User: The target is an RNase H type-1 domain-containing protein from Pleocyemata, possibly just one domain of it.

Target sequence: MRQHAFMAMAQVTEPDSVVYYTDGSADPDSGRTGAAAITRGAEVCERTPDHCSTLQTELVAILLALEHAQHRRERTVVLHTDSRTGLQALQQPYPSDNVGLVTAILGSLQSLAAQGRRVRLNWIPSHVGVRGNEAADAAASGPQVTRHVPPSLS

Starting minibinder: MTEKNKKIIEVIRKALEEGKKLLPEEFKKDDMPAIFIAPSGNIFIAYNEYGSDKKSKKDIKKLLSKTFKKLEEEFPDDEELKKQKEEIIKSV

In silico complex, binder last:
């Protein structure tokens, strides 16, 4: 039931599924930006380069969720985002901006589908106050331990 | 992105623009689906799955059906599009 999934965001609502909440943040005063993907029992955060656009942080957050999901075993991946502009960027036939991020996201979706996994993407309005999305927004705003960042020292 | 995938995206974009005009005025802007394609040709949708009521989902299904009808007219021998149409509409 759709209502159950919305109401049980702090708890797993479907067996054999993993649910992610994503958000990005930008502090206009400091220029600090970040991205987060949150699922039950795990939080993946990344501080993005200073002055990343809101769109860039939101796309990074989506990518963090999809990359984390690659290593999960649940048959269904549910991803929640409040980024209408991020979804619109994914629809473009001729991307001119953020081509690398868009390509990586679409590639991750393709990889999950090739594994036989079902990906459900849900747009949620930010004004609805969805609890998981609020936690992702808070995580994206904080100082972060970057999981992608041991840059190749080799 | 293949030329076929670019053509698919353009067909989808035009079909959504036309289909939007046929939706009732009470159809919420927030229920409008996003449709996009991976390099392999896999089509994905995003919509307000948990916030859309039954009437809005019925309208989304109609919009998707019309969109895929346009795709099938453009690519009549593409069996994968037919398979994806069934899966996507059923998922709503």
């Amino acid at each position: 039931m759709r209502q159950h999934a919305f109401m049980a965001m702090a708890q797993v609502t479907e067996p054999d599924s993993v649910v992610y909440y994503t958000d990005g943040s930008a502090d206009p005063d400091s220029g600090r930006t970040g991205a987060a993907a949150i699922t039950r029992g795990a939080e993946v955060c990344e501080r993005t380069p200073d002055h990343c656009s809101t769109l860039q942080t939101e796309l990074v957050a989506i990518l963090l969720a999809l990359e984390h999901a690659q290593h999960r075993r649940e048959r269904t991946v549910v991803l929640h985002t409040d980024s209408r502009t991020g979804l619109q960027a994914l629809q473009q036939p001729y991307p001119s901006d953020n081509v690398g991020l868009v390509t990586a996201i679409l590639g991750s979706l393709q990889s999950l589908a090739a594994q036989g996994r079902r990906v459900r993407l849900n747009w949620i309005p930010s004004h609805v106050g969805v609890r998981g999305n609020e936690a992702a927004d808070a995580a994206a705003s904080g100082p972060q331990v970057t999981r992608h960042v041991p840059p190749s020292l080799s | 992105m293949t030329e076929k995938n670019k053509k698919i995206i353009e067909v989808i974009r035009k079909a959504l623009e036309e289909g939007k005009k046929l939706l009732p005025e009470e159809f919420k802007k927030d229920d409008m689906p996003a449709i996009f394609i991976a390099p392999s040709g896999n089509i994905f949708i995003a919509y307000n799955e948990y916030g859309s009521d039954k009437k809005s989902k019925k309208d989304i299904k109609k919009l998707l059906s019309k969109t895929f009808k346009k795709l099938e007219e453009e690519f009549p021998d593409d069996e994968e599009l037919k398979k994806q149409k069934e899966e996507i509409i059923k998922s709503v």

Model: The structures and binding effects discussed here are a model's predictions, plausible estimates rather than measurements.

User: Does predicted binding rise after I9V in the binder?

Model: No, it falls sharply. I9, in the binder's first helix, rests against P93 in a target loop. With valine, the model cannot place the binder reliably. Valine is one carbon shorter, so the reach to the proline ring may matter, though that small loss hardly explains so large a drop. The starting design remains the baseline.

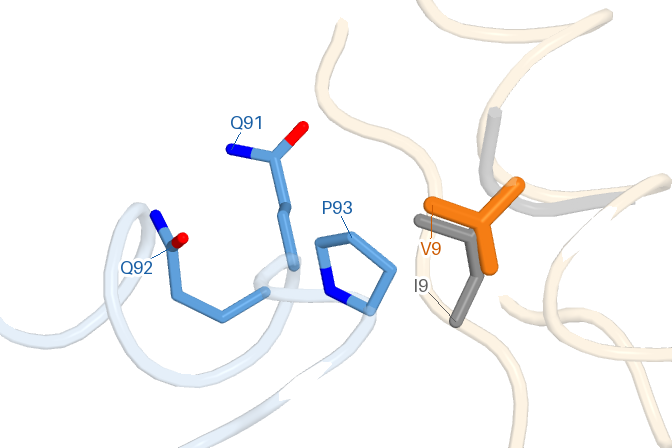
I9V near target Q91, Q92 and P93, with the old side chain gray, the new one orange and target residues blue. Only one of the repeated predictions is pictured each time, with dashes for its possible hydrogen bonds; some don't hold up in repeat predictions, and the text doesn't count them.

User: Could A34T boost binding?

Model: No, it is predicted to reduce binding. A34, on the binder's first strand, touches target Q91. Threonine keeps that contact and adds L87, while binder F44 reaches target V119. However, binder F36 loses target L106, and binder S40 loses a hydrogen bond to target Q110. The branched side chain may shift how the strand sits, costing more than it gains. The mutation is dropped.

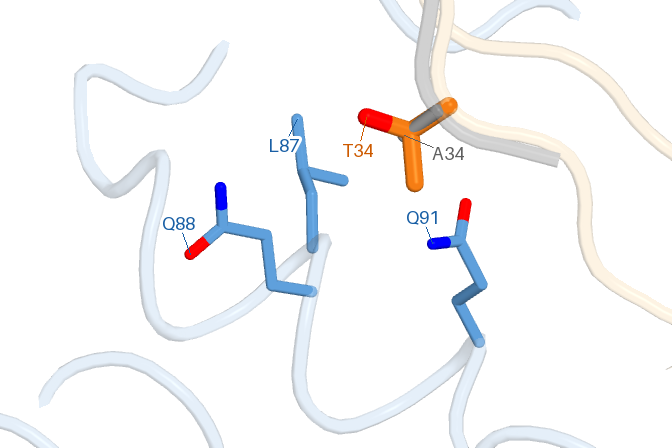
A34T with target L87, Q88 and Q91.

User: Does the D53W variant bind less or more tightly than the baseline?

Model: Less tightly, by prediction. Neither residue at this binder loop position makes lasting contact with the target. Elsewhere, binder E49 gains a hydrogen bond to target N122, binder Y50 trades target H80 for P125, and binder D30 loses target W123. The harm may be indirect, through a reshaped loop. D53 stays.

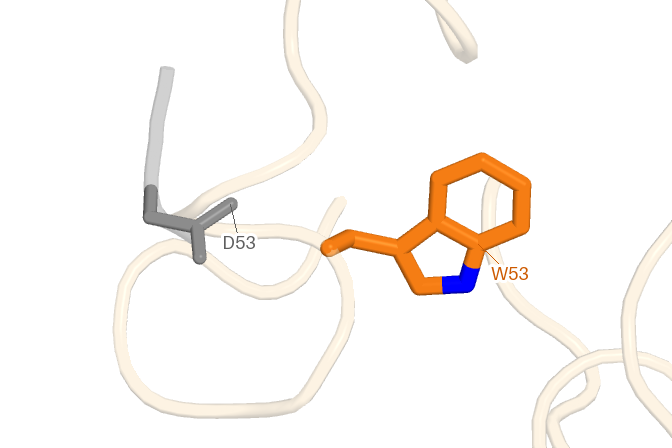
D53W, with the old binder laid onto the new pose and no target residue near enough to draw.

User: Does F36W give the target a stronger partner?

Model: No, a much weaker one is predicted. F36, on the first strand, nestles among target L90, Q91, L106, L109 and L121, a mostly hydrophobic patch. Tryptophan leaves the model without a dependable binding arrangement, probably because its double ring is too bulky for that space. F36 stays.

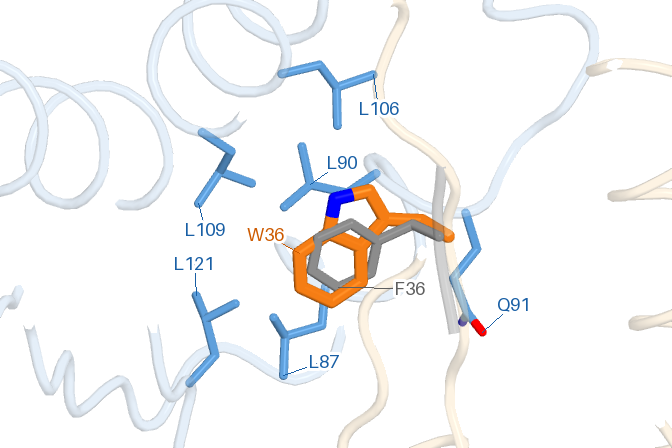
F36W laid onto the earlier design's pose, with target L87, L90, Q91, L106, L109 and L121.

User: Is A38T an improvement?

Model: Yes, a predicted improvement. A38, further along the same strand, touches target Q110, and threonine reaches L109 as well. Binder F44 gains target V119, although binder F36 and P39 lose target L106. Threonine's extra bulk plausibly fills space beside the leucine, while its hydroxyl is tolerable near a glutamine. A38T joins the baseline.

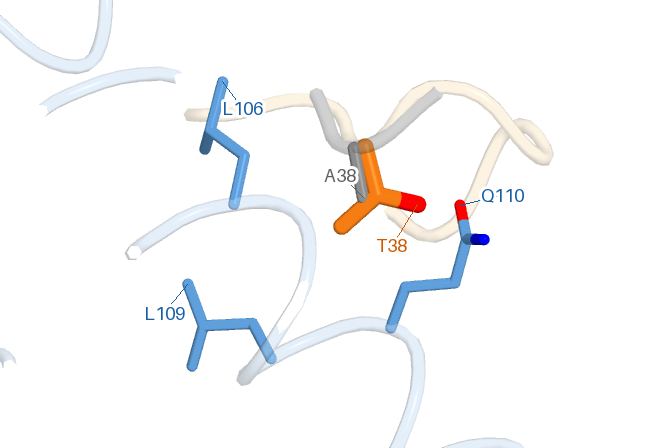
A38T with target L106, L109 and Q110.

User: Is binding impaired by F36K?

Model: Yes, severely in the prediction. In this baseline, F36 lies against target L90, Q91 and L121. With lysine, no trustworthy complex emerges. Burying a charge among leucines is likely to be costly. The baseline keeps F36.

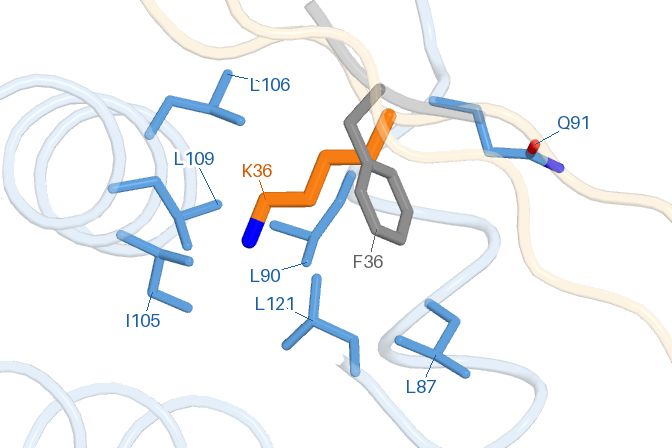
F36K laid onto the earlier design's pose, with target L87, L90, Q91, I105, L106, L109 and L121.

User: Does binding rise after A34W?

Model: Yes, it is predicted to rise. Alanine touches only target Q91, whereas tryptophan spreads across R84, L87, Q88 and Q91 on a target helix and reaches W123 on a strand. A broad, flat ring suits both hydrophobic neighbors and the long side chains of arginine and glutamine. Since threonine fares worse here, the benefit seems to need this wide coverage rather than just a little more bulk. The baseline becomes A34W/A38T.

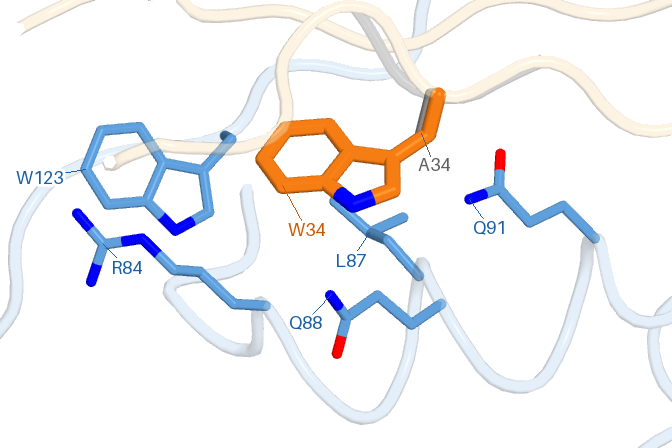
A34W with target R84, L87, Q88, Q91 and W123.

User: Could K6I strengthen binding?

Model: No, predicted binding stays about level. Lysine and isoleucine both lean on target Y94 from the first helix, suggesting that a hydrocarbon surface is enough and the charge is dispensable. Binder W34 loses target Q88, and binder E49 rearranges its hydrogen bonding with target N122. The baseline is unchanged.

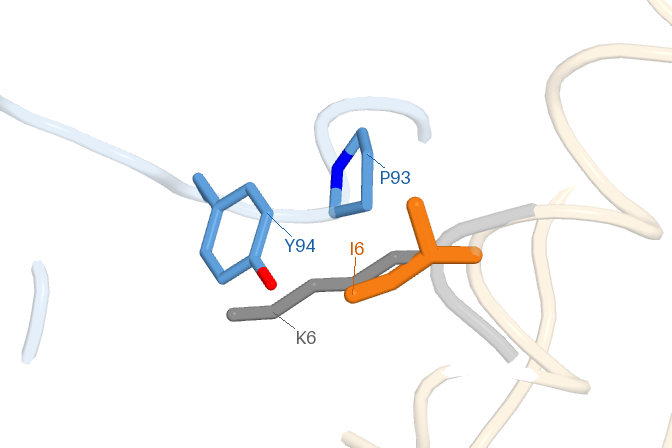
K6I with target P93 and Y94.

User: Does the F36M variant bind less or more tightly?

Model: About equally, according to the model. Here F36 contacts target L87, L90, Q91, L109 and L121. Methionine keeps L90 and L121, gives up the others and picks up L106. A flexible, nonpolar chain apparently fits among the leucines, so an aromatic ring is not essential. With no clear gain, F36 stays.

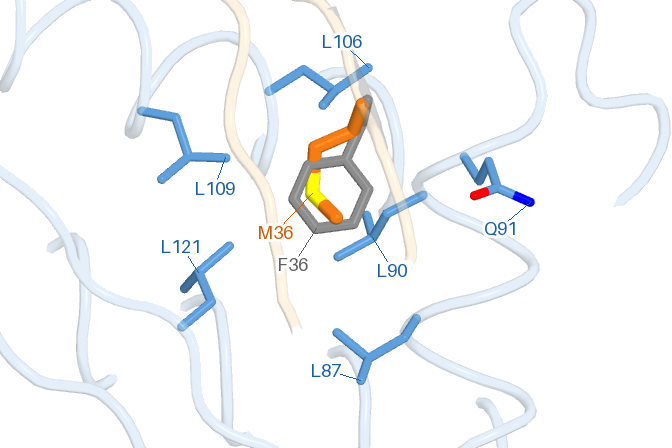
F36M with target L87, L90, Q91, L106, L109 and L121.

User: Does E10M make a stronger partner for the target?

Model: No, a roughly equivalent one is expected. E10, in the first helix, only grazes target P93 and Y94, and methionine forms no persistent contact. A hydrophobic side chain presumably offers little when it has nothing to settle against. The mutation is not kept.

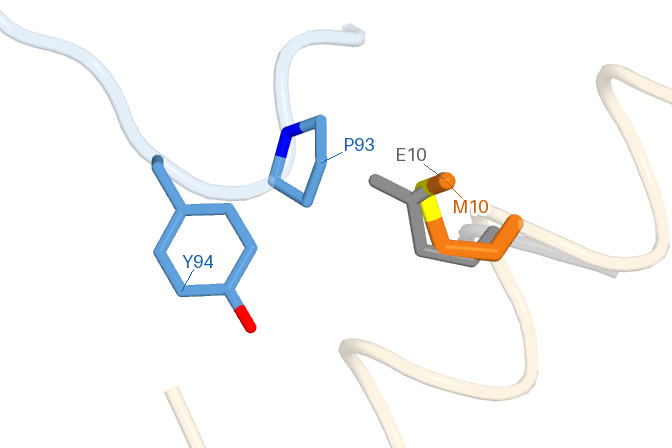
E10M with target P93 and Y94.

User: Is E10Q an improvement?

Model: No, predicted binding is neither clearly better nor worse. Glutamine just brushes target Y94 and no longer P93, while binder Y50 loses a contact with target V12. Together with methionine, this suggests that position 10 is peripheral and its charge matters little. E10 stays.

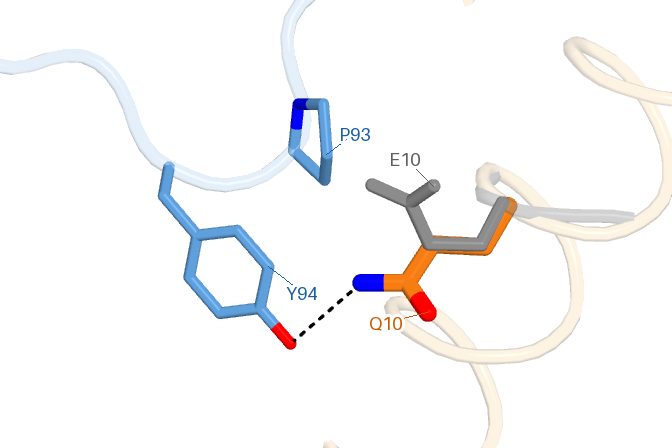
E10Q with target P93 and Y94.

User: Is binding impaired by F44D?

Model: Yes, the predicted damage is large. F44, on the binder's second strand, covers target L109 and V119. With aspartate, the model finds no convincing way to dock the binder. A short, charged side chain probably both removes that cover and sits poorly against a nonpolar surface. F44 is retained.

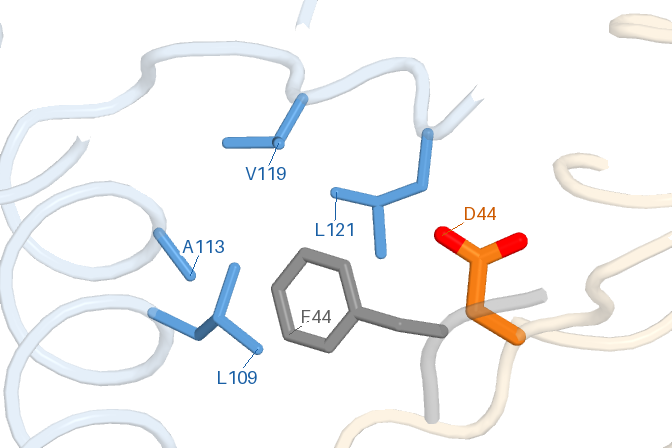
F44D laid onto the earlier design's pose, with target L109, A113, V119 and L121.

User: Does binding rise after R13N?

Model: Yes, it rises in the prediction. R13, in the first helix, has no stable contact with the target, while asparagine settles against target Q92. Binder M32 also gains target W123, and binder P39 regains target L106. A compact, neutral amide may fit beside this polar loop residue better than a long, charged chain, though the distant gains could contribute too. The baseline becomes R13N/A34W/A38T.

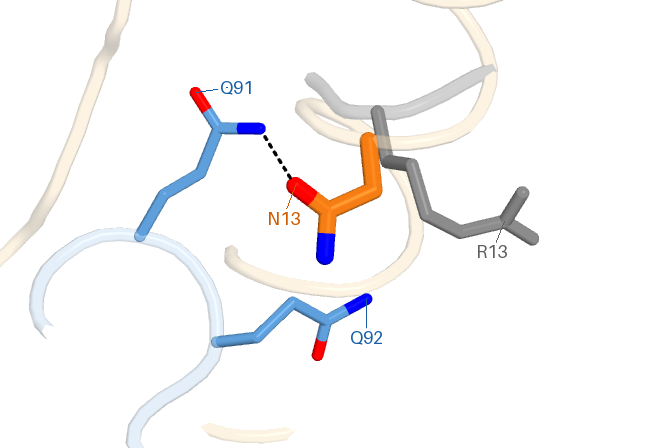
R13N with target Q91 and Q92.

User: Could I37V boost binding?

Model: No, binding likely stays about level. Either residue at this first-strand position only skims target L106, and neighboring binder F36 swaps target L109 for L87. Both side chains are branched and well suited to a strand, which may explain the tolerance. I37 stays.

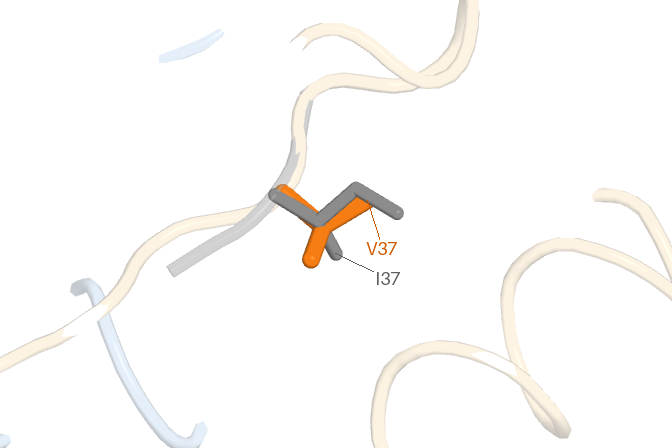
I37V, with no target residue near enough to draw.

User: Does the F36H variant bind less or more tightly?

Model: Far less tightly, the model predicts. F36 sits among target L90, Q91, L106, L109 and L121, and with histidine the binder's placement becomes uncertain. Histidine is aromatic but polar, and the leucines offer its nitrogens no hydrogen-bond partners. Taken with tryptophan, lysine and methionine, this points to a site that needs a nonpolar side chain of limited size. The mutation is dropped.

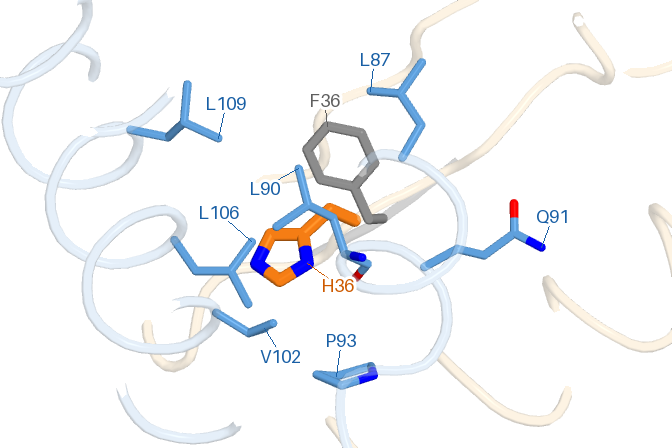
F36H laid onto the earlier design's pose, with target L87, L90, Q91, P93, V102, L106 and L109.

User: Which design is best overall?

Model: R13N/A34W/A38T, which is predicted to bind far better than the starting design, with a confidently modelled interface.

Its sequence is: MTEKNKKIIEVINKALEEGKKLLPEEFKKDDMPWIFITPSGNIFIAYNEYGSDKKSKKDIKKLLSKTFKKLEEEFPDDEELKKQKEEIIKSV

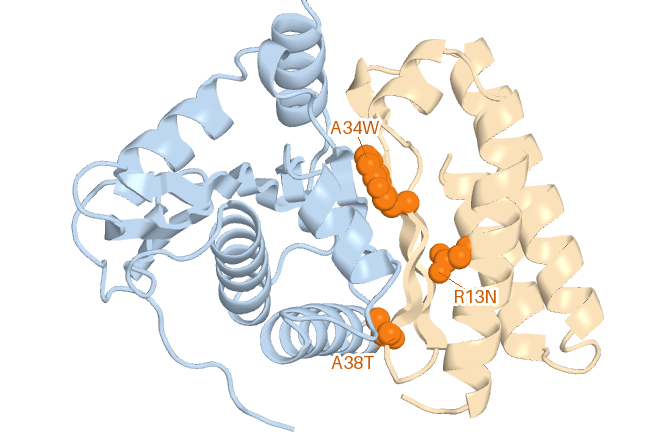
The final complex, with the target pale blue, the binder pale orange and the side chains that differ from the start as orange spheres.

User: What does this target want from a binder?

Model: The predictions favor hydrophobic cover for the target's leucine-rich patch. On the binder, that means phenylalanine or methionine at 36, and phenylalanine at 44 over target L109, V119 and L121. Around that center, they favor tryptophan at binder position 34, spanning the target's R84 to Q91 helix face and W123, and threonine at 38 beside target L109 and Q110. In the binder's first helix, they favor isoleucine at 9 against target P93 and Y94, and asparagine at 13 against target Q92.

Polar contacts frame the modelled interface, though no mutation tests them directly. Binder Y47 pairs backbone to backbone with target W123, binder I35 and S40 hydrogen-bond to target Q91 and Q110 respectively, and binder D30 and E49 form salt bridges with target R84 and R120 respectively.

Binder positions 6, 10 and 37 tolerate the substitutions tried, without clear gain. The predictions argue against charge at 36 or 44, a polar or oversized ring at 36, shortening I9, threonine at 34 and tryptophan at 53.